Interviewer: The surface this nanobody covers is made of helices, an adjoining loop and the N-terminal tail of its target, an S-adenosylmethionine tRNA ribosyltransferase from Alphaproteobacteria, possibly just one domain of it.

The target sequence is: MSPGRADIRAALLALAARRGPGKTFCPSEVARGLAADWRALMPEIRAEAARLQAEGHLQGFQRGRPVDPATARGPIRLGLPRG

The starting nanobody is: QVQLVESGGGLVQPGGSLRLSCAASGFTFSAESVRGIGWFRQAPGQGLEAVAAIHWYFGLTYYADSVKGRFTISRDNSKNTLYLQMNSLRAEDTAVYYCAASGDFRLGDERYVLYWGQGTLVTVSS

In silico complex, binder last:
């Protein structure tokens, strides 16, 4: 059985809060905390990260620049929105 | 070898409080198969009910609706110990309480428990 949207959302927000302002984390850290077969969760995690970004609760970064977590190609980082 | 040892059970009057402890030994929670730790209970003649749990990595908590606002789960990483503070106890809280380490993110599903404690009896009676 796989995690639902609410579980992924809660985990993303918890890790962002734990890291704090100005710090970032890899989406795979969330996946690993939720499941042994964590790679299978990666598309859903990026989709939920994008929804959280649209809501103003999370932000994706690539090479230090804001990106859309749902569409950016290659590795990204996530974190609390920067002011 | 993993061991979970519960303590703190006993007899208490309705409205009273107890604090349960679960000491983990024989491993650190660095084992990648464990996703969380928590408490189940079993009242006489009843099945297992998930009571409260905490995700090991995220610190997210789960509470059964029947205990929300009365019970608080917490942990002390330096002592590798889980706690359940039980306040405003009711007769229906009478049960054997088991500490459990789960391999699944759905911490309330006993089918995915990897390690069980032996249980500690809580009796709430006048």
């Amino acid at each position: 059985m796989s995690p639902g949207r609410a579980d992924i959302r809660a985990a993303l927000l918890a890790l962002a809060a734990r890291r704090g302002p100005g710090k970032t984390f890899c989406p795979s850290e969330v996946a690993r905390g939720l499941a042994a077969d964590w790679r299978a969760l990666m598309p859903e995690i990026r989709a939920e990260a994008a929804r959280l970004q649209a809501e103003g609760h999370l932000q994706g970064f690539q090479r230090g620049r804001p990106v859309d977590p749902a569409t950016a190609r290659g590795p990204i980082r996530l974190g609390l929105p920067r002011g | 070898q993993v061991q979970l040892v519960e303590s703190g059970g006993g007899l208490v009057q309705p409205g009273g409080s107890l604090r349960l402890s679960c000491a983990a030994s024989g491993f650190t929670f660095s084992a990648e198969s464990v996703r969380g730790i928590g408490w189940f209970r079993q009242a006489p003649g009843q099945g297992l009910e998930a009571v409260a749990a905490i995700h090991w990595y995220f610190g997210l908590t789960y509470y059964a609706d029947s205990v929300k606002g009365r019970f608080t789960i917490s942990r002390d990483n330096s002592k590798n110990t889980l706690y359940l503070q039980m306040n405003s106890l009711r007769a229906e809280d009478t049960a054997v309480y088991y500490c459990a380490a789960s391999g699944d993110f759905r911490l309330g599903d006993e089918r995915y428990v990897l390690y069980w404690g032996q249980g500690t009896l809580v009796t709430v009676s006048s």

How should we read the comparisons?

Designer: All structures and binding effects here are computed, not measured, and may be mistaken. Each round is compared with the parent sequence, the best design so far. Numbering runs sequentially along each chain and follows no antibody scheme.

Interviewer: The first substitution in the binder is glycine 108 to tyrosine, in CDR3. The glycine makes no lasting contact with the target. What happens?

Designer: Predicted binding is essentially unchanged, so the parent sequence stays. The tyrosine finds no steady partner either, while the binder's framework Arg75 comes near the like-charged target Arg18.

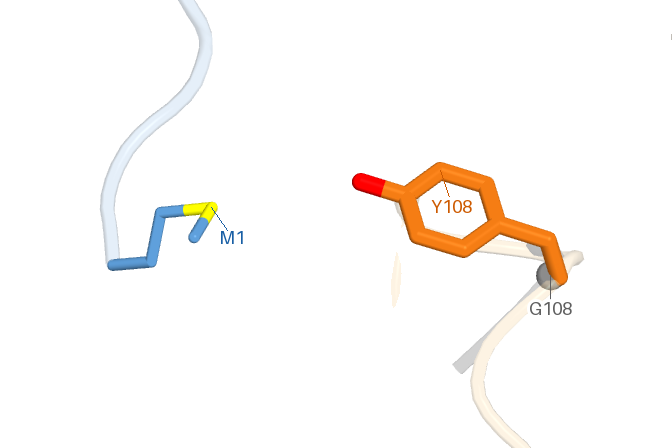
Glycine 108 to tyrosine near target Met1, with the old side chain gray, the new one orange and target residues blue. Here and below, any dashes link polar atoms that lie close in one sampled model; some don't hold up in repeat predictions, and the text doesn't count them.

Interviewer: What about tyrosine 57 to phenylalanine, in CDR2? The tyrosine rests on target Leu15 and hydrogen bonds to Glu29 and, through its backbone, to Arg18.

Designer: The variant is predicted to bind about as well and is not kept. Removing the hydroxyl loses only the Glu29 bond, which suggests that this bond contributes little.

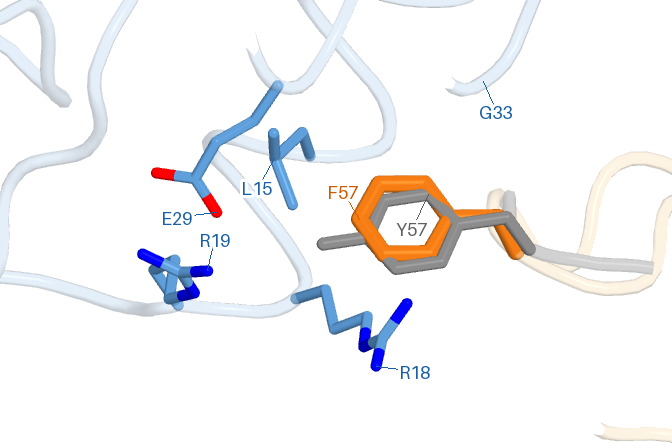
Tyrosine 57 to phenylalanine, with target Leu15, Arg18 and Glu29.

Interviewer: In CDR3, Phe105 lies against target Ser2, Pro3, Asp7 and Leu34. How does phenylalanine 105 to threonine fare?

Designer: It is predicted to bind far worse. No reliable pose emerges, so I can only infer that this parent depends on the ring bridging the target's tail and helices.

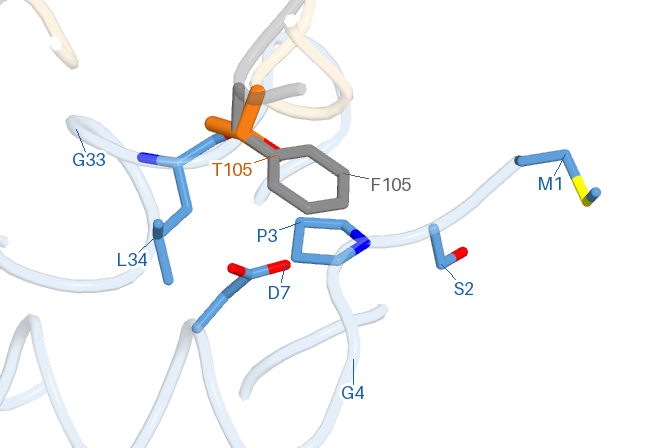
Phenylalanine 105 to threonine, with target Ser2, Pro3, Asp7 and Leu34.

Interviewer: And phenylalanine 105 to valine, at the same patch?

Designer: That is predicted to destabilize the complex greatly, and the binder's placement is again uncertain. Hydrophobicity alone seems insufficient, perhaps because valine lacks the ring's reach.

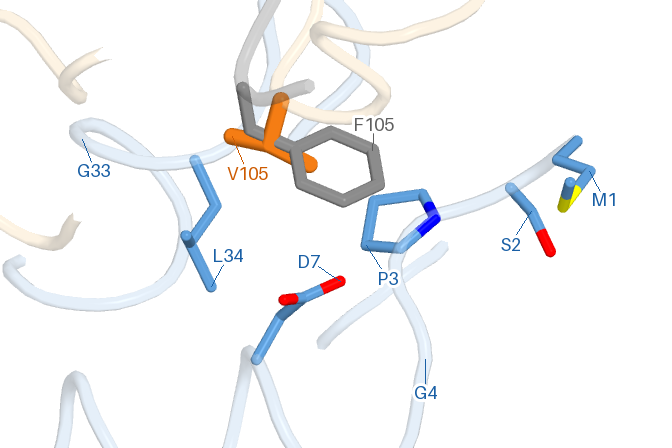
Phenylalanine 105 to valine, with target Pro3, Asp7 and Leu34.

Interviewer: Next door, Arg106 leans on target Met1. What does arginine 106 to tyrosine do?

Designer: It is predicted to bind worse, so arginine stays. Its charge or flexibility may matter, but there is no dependable structure to settle that.

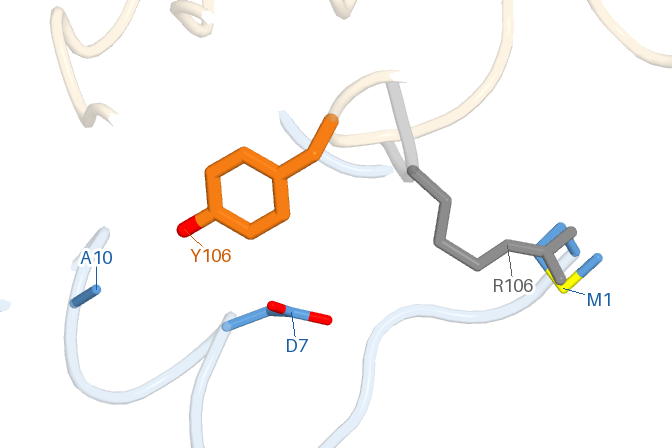
Arginine 106 to tyrosine, with target Met1, Asp7 and Ala10.

Interviewer: In CDR2, His55 has no consistent target contact. What comes of histidine 55 to asparagine?

Designer: It is predicted to bind better and becomes the parent sequence. Asn55 hydrogen bonds to the backbone of target Gly33, where a compact amide probably fits more readily than a ring. Binder Leu60 also reaches target Ala11, and binder Arg106 forms a salt bridge with Asp7, although Phe105 leaves target Ser2.

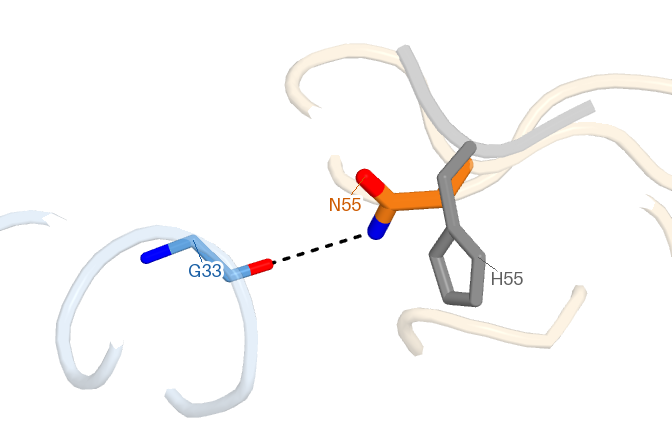
Histidine 55 to asparagine, with target Gly33.

Interviewer: This round pairs tyrosine 57 to arginine with phenylalanine 105 to threonine. The tyrosine bonds to target Arg18 and Glu29, and the phenylalanine covers Pro3, Asp7 and Leu34.

Designer: The pair is predicted to leave binding about level, and neither is kept. Arg57 retains the backbone bond to target Arg18 and touches Gly33, Thr105 bonds to the backbone of target Leu34, and binder Tyr62 bonds to Asp7. These contacts may offset the missing ring, but the parent has also changed since threonine appeared alone, so Arg57 cannot simply take the credit.

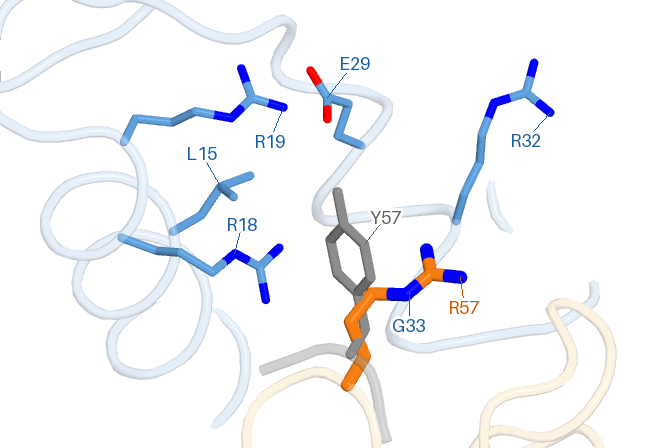
Tyrosine 57 to arginine, with target Arg18, Glu29 and Gly33.

Interviewer: In CDR1, Arg35 bonds to the backbone of target Arg32 and lies along Gly33, Leu34, Ala35 and Ala36. What about arginine 35 to threonine?

Designer: It is predicted to destabilize the complex. Threonine keeps only target Leu34 and Ala35, though binder Tyr112 picks up Met1. The side chain is probably too short to cover that stretch and make the hydrogen bond.

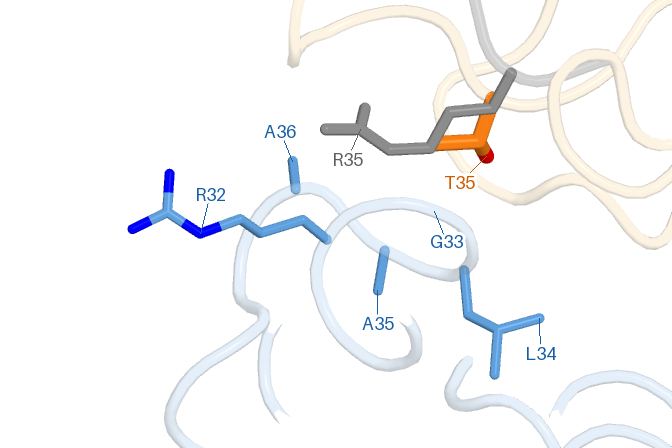
Arginine 35 to threonine, with target Arg32 through Ala36.

Interviewer: With those same starting contacts, take arginine 35 to valine together with phenylalanine 105 to leucine.

Designer: This variant is predicted to bind worse. Val35 touches target Gly33, Leu34 and Ala35 without the hydrogen bond, and Leu105 reaches only Leu34. Binder Tyr112 gains a bond to the Met1 backbone. Either shortened side chain could be responsible.

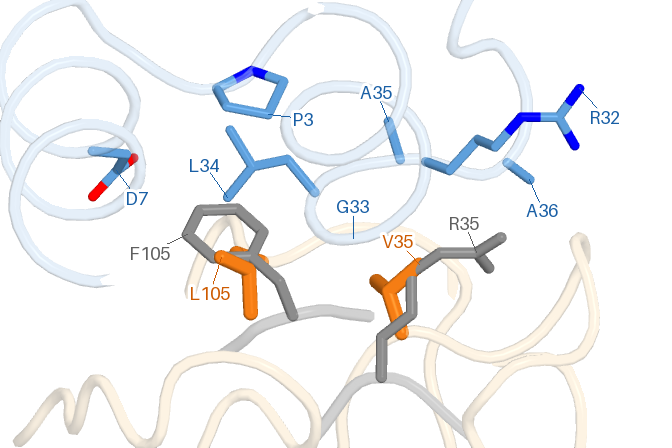
Arginine 35 to valine and phenylalanine 105 to leucine, with target Pro3, Asp7 and Arg32 through Ala36.

Interviewer: And at the same positions, arginine 35 to serine with phenylalanine 105 to tyrosine?

Designer: Together they are predicted to bind far worse, with no trustworthy pose. Serine may be too small, or the tyrosine hydroxyl may crowd the site, but the effects cannot be separated.

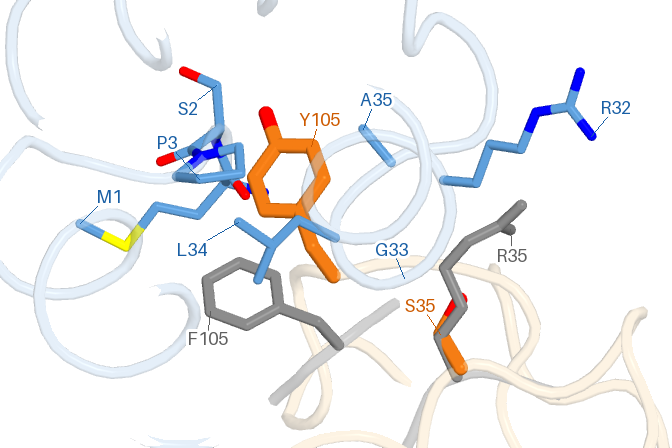
Arginine 35 to serine and phenylalanine 105 to tyrosine, laid onto the earlier design's pose, with target Pro3, Arg32 and Leu34.

Interviewer: Ala31 in CDR1 has no regular partner on the target. What follows from alanine 31 to tryptophan?

Designer: Predicted binding hardly moves, so alanine stays. The indole settles against target Arg32 and Gly33, and binder Asp104 bonds to the Met1 backbone. The contacts do not explain why this brings no gain.

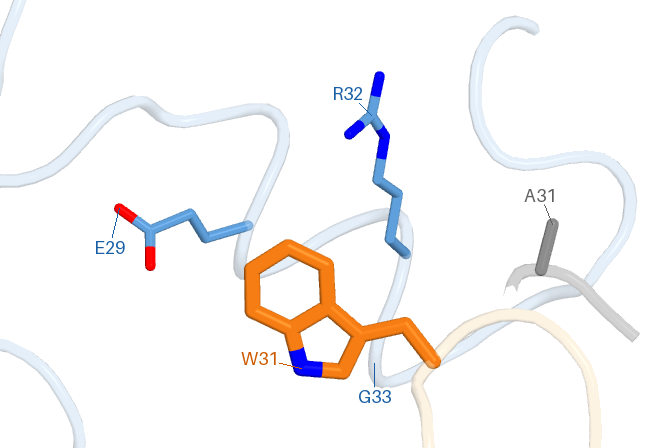
Alanine 31 to tryptophan, with the old binder laid onto the new pose beside target Glu29, Arg32 and Gly33.

Interviewer: Now take arginine 35 to leucine with arginine 106 to methionine. The first arginine spans target Arg32 through Ala36, and the second pairs with Asp7.

Designer: They are predicted to destabilize the complex severely. Leu35 touches target Gly33 and Ala35, Met106 lies on Met1, Ser2 and Pro3, and binder Tyr112 meets Ala36. This packing apparently cannot replace the lost hydrogen bond and salt bridge, though each substitution's share is unknown.

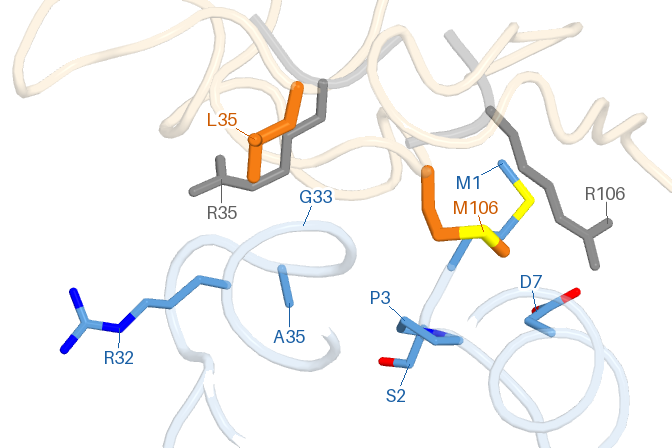
Arginine 35 to leucine and arginine 106 to methionine, with target Met1, Asp7, Arg32 and Ala35.

Interviewer: Glycine 108 to tyrosine returns, now on the parent carrying Asn55. The glycine still has no steady contact.

Designer: This time it is predicted to stabilize the complex, and it joins the parent sequence. Tyr108 rests against target Met1, whose side chain suits an aromatic ring. Asn55 is the only difference from the first round, so it may seat the binder where the ring can reach.

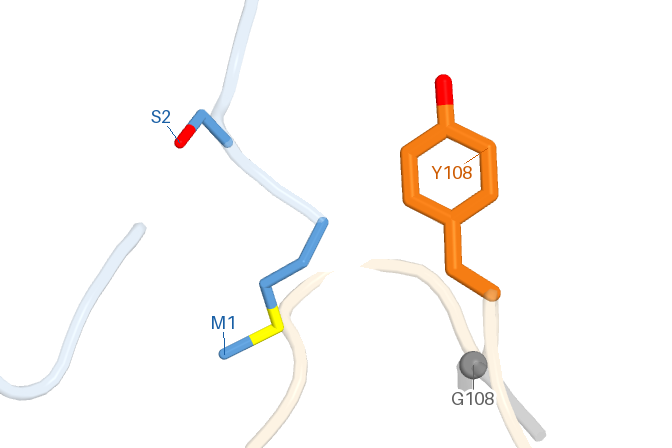
Glycine 108 to tyrosine, with target Met1 and Ser2.

Interviewer: In CDR2, Phe58 sits among target Ala11, Leu15, Val30, Gly33 and Leu34, with a backbone bond to Arg18, while Leu60 covers target Ala10 and Ala11. What about phenylalanine 58 to leucine with leucine 60 to isoleucine?

Designer: The combination is predicted to bind worse. Leu58 loses target Val30 and Leu34, and Ile60 shifts to Ala14. Binder Tyr57 trades its partners for target Arg32 and Gly33, while Arg106 bonds to the Met1 backbone. Leucine may underfill the space between the helices, though this round alone cannot assign the blame.

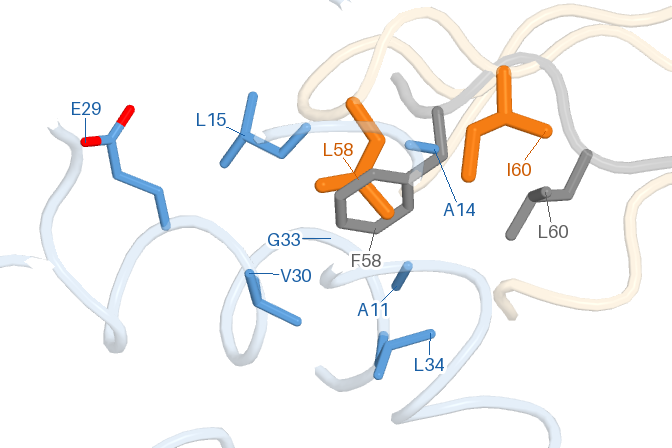
Phenylalanine 58 to leucine and leucine 60 to isoleucine, with target Ala11, Ala14, Leu15, Val30 and Leu34.

Interviewer: What of phenylalanine 105 to tryptophan, where the ring meets target Pro3, Asp7 and Leu34?

Designer: It is predicted to bind much worse. Tryptophan keeps Asp7 and Leu34 but loses Pro3. Binder Arg35 lets go of target Gly33, and Tyr57 moves off target Leu15 onto Glu29 and Gly33, suggesting that the larger ring displaces the binder.

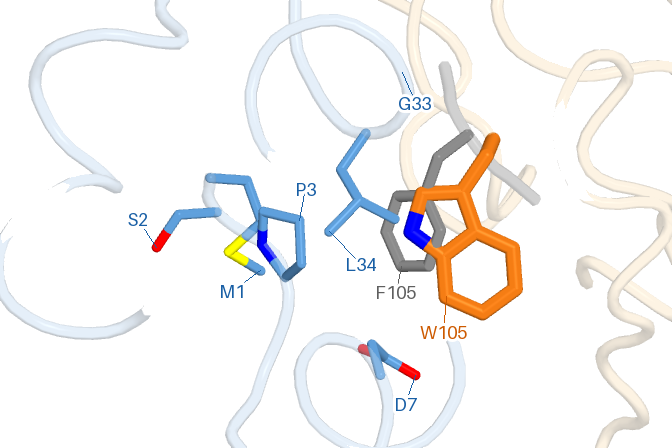
Phenylalanine 105 to tryptophan, with target Pro3, Asp7 and Leu34.

Interviewer: And leucine 60 to isoleucine alone, over target Ala10 and Ala11?

Designer: Predicted binding is comparable, and leucine stays. Isoleucine covers the same alanines, binder Glu32 gains a salt bridge with target Arg32, and Phe58 loses target Leu15. This points to position 58 as the likelier cause of the earlier pair's decline.

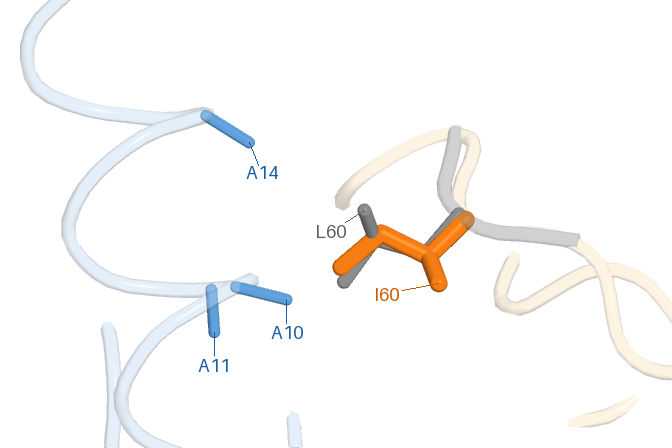
Leucine 60 to isoleucine, with target Ala10, Ala11 and Ala14.

Interviewer: Consider tyrosine 57 to arginine with tyrosine 112 to arginine. Tyr57 engages target Leu15, Arg18 and Glu29, while Tyr112 in CDR3 only grazes target Met1.

Designer: The pair is predicted to bind better, and both enter the parent sequence. Arg57 keeps just the backbone bond to Arg18, and Arg112 has no stable contact. Elsewhere, binder Glu32 pairs with target Arg32, binder Tyr62 bonds to Asp7, and Phe105 regains target Ser2. The benefit may be indirect, and neither substitution can claim it alone.

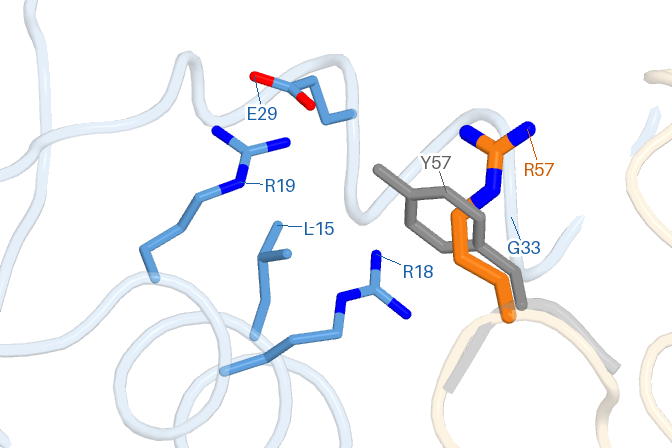
Tyrosine 57 to arginine, with target Leu15, Arg18 and Glu29.

Interviewer: With Phe105 against target Ser2, Pro3, Asp7 and Leu34, what does phenylalanine 105 to lysine do?

Designer: It is predicted to destabilize the complex greatly and is not kept. No convincing pose results. Burying a charge beside Pro3 and Leu34 may cost more than nearby Asp7 can repay.

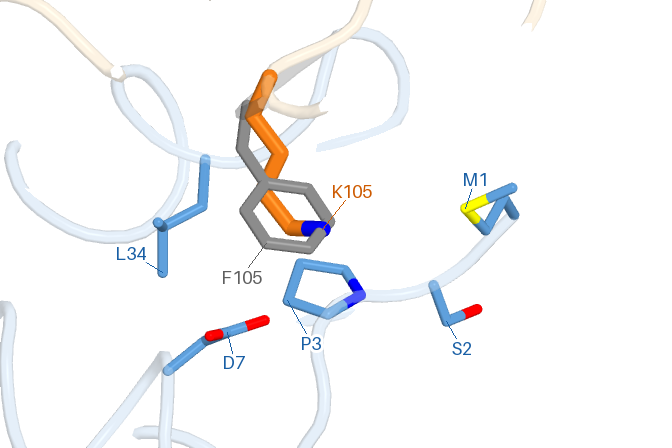
Phenylalanine 105 to lysine, with target Ser2, Pro3, Asp7 and Leu34.

Interviewer: Which design ranks highest overall?

Designer: The one carrying Asn55, Arg57, Tyr108 and Arg112. It is predicted to bind far better than the start, with moderate confidence in the modelled interface.

Its sequence is: QVQLVESGGGLVQPGGSLRLSCAASGFTFSAESVRGIGWFRQAPGQGLEAVAAINWRFGLTYYADSVKGRFTISRDNSKNTLYLQMNSLRAEDTAVYYCAASGDFRLYDERRVLYWGQGTLVTVSS

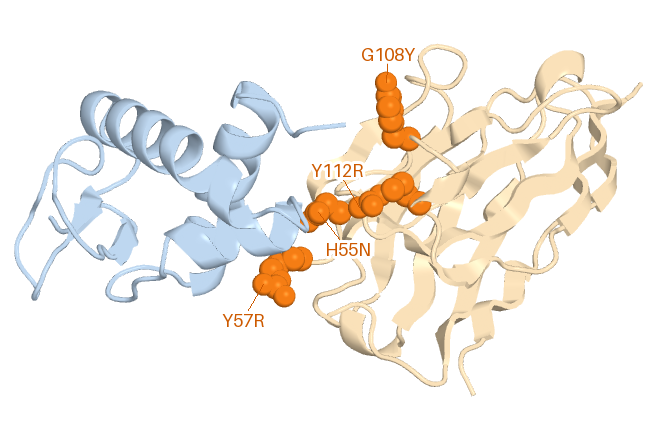
The whole final complex, with the target pale blue, the binder pale orange and side chains that differ from the start as orange spheres.

Interviewer: So what does this target want from a binder?

Designer: The predictions favor phenylalanine at binder position 105, between the target's tail and Leu34, and probably at 58, between the helices. They favor a long arginine at 35 and a compact asparagine at 55, both bonding to the target backbone. With Asn55 present, tyrosine at 108 helps, apparently by covering target Met1. Position 60 accepts leucine or isoleucine. Position 57 tolerates phenylalanine, consistent with its bonding through the backbone, and arginine there is favored together with Arg112.

The predictions argue against shortening Arg35 or putting tyrosine at 106. Above all, they discourage replacing Phe105: smaller, larger and charged residues all fare far worse as single substitutions, and threonine breaks even only alongside Asn55 and Arg57.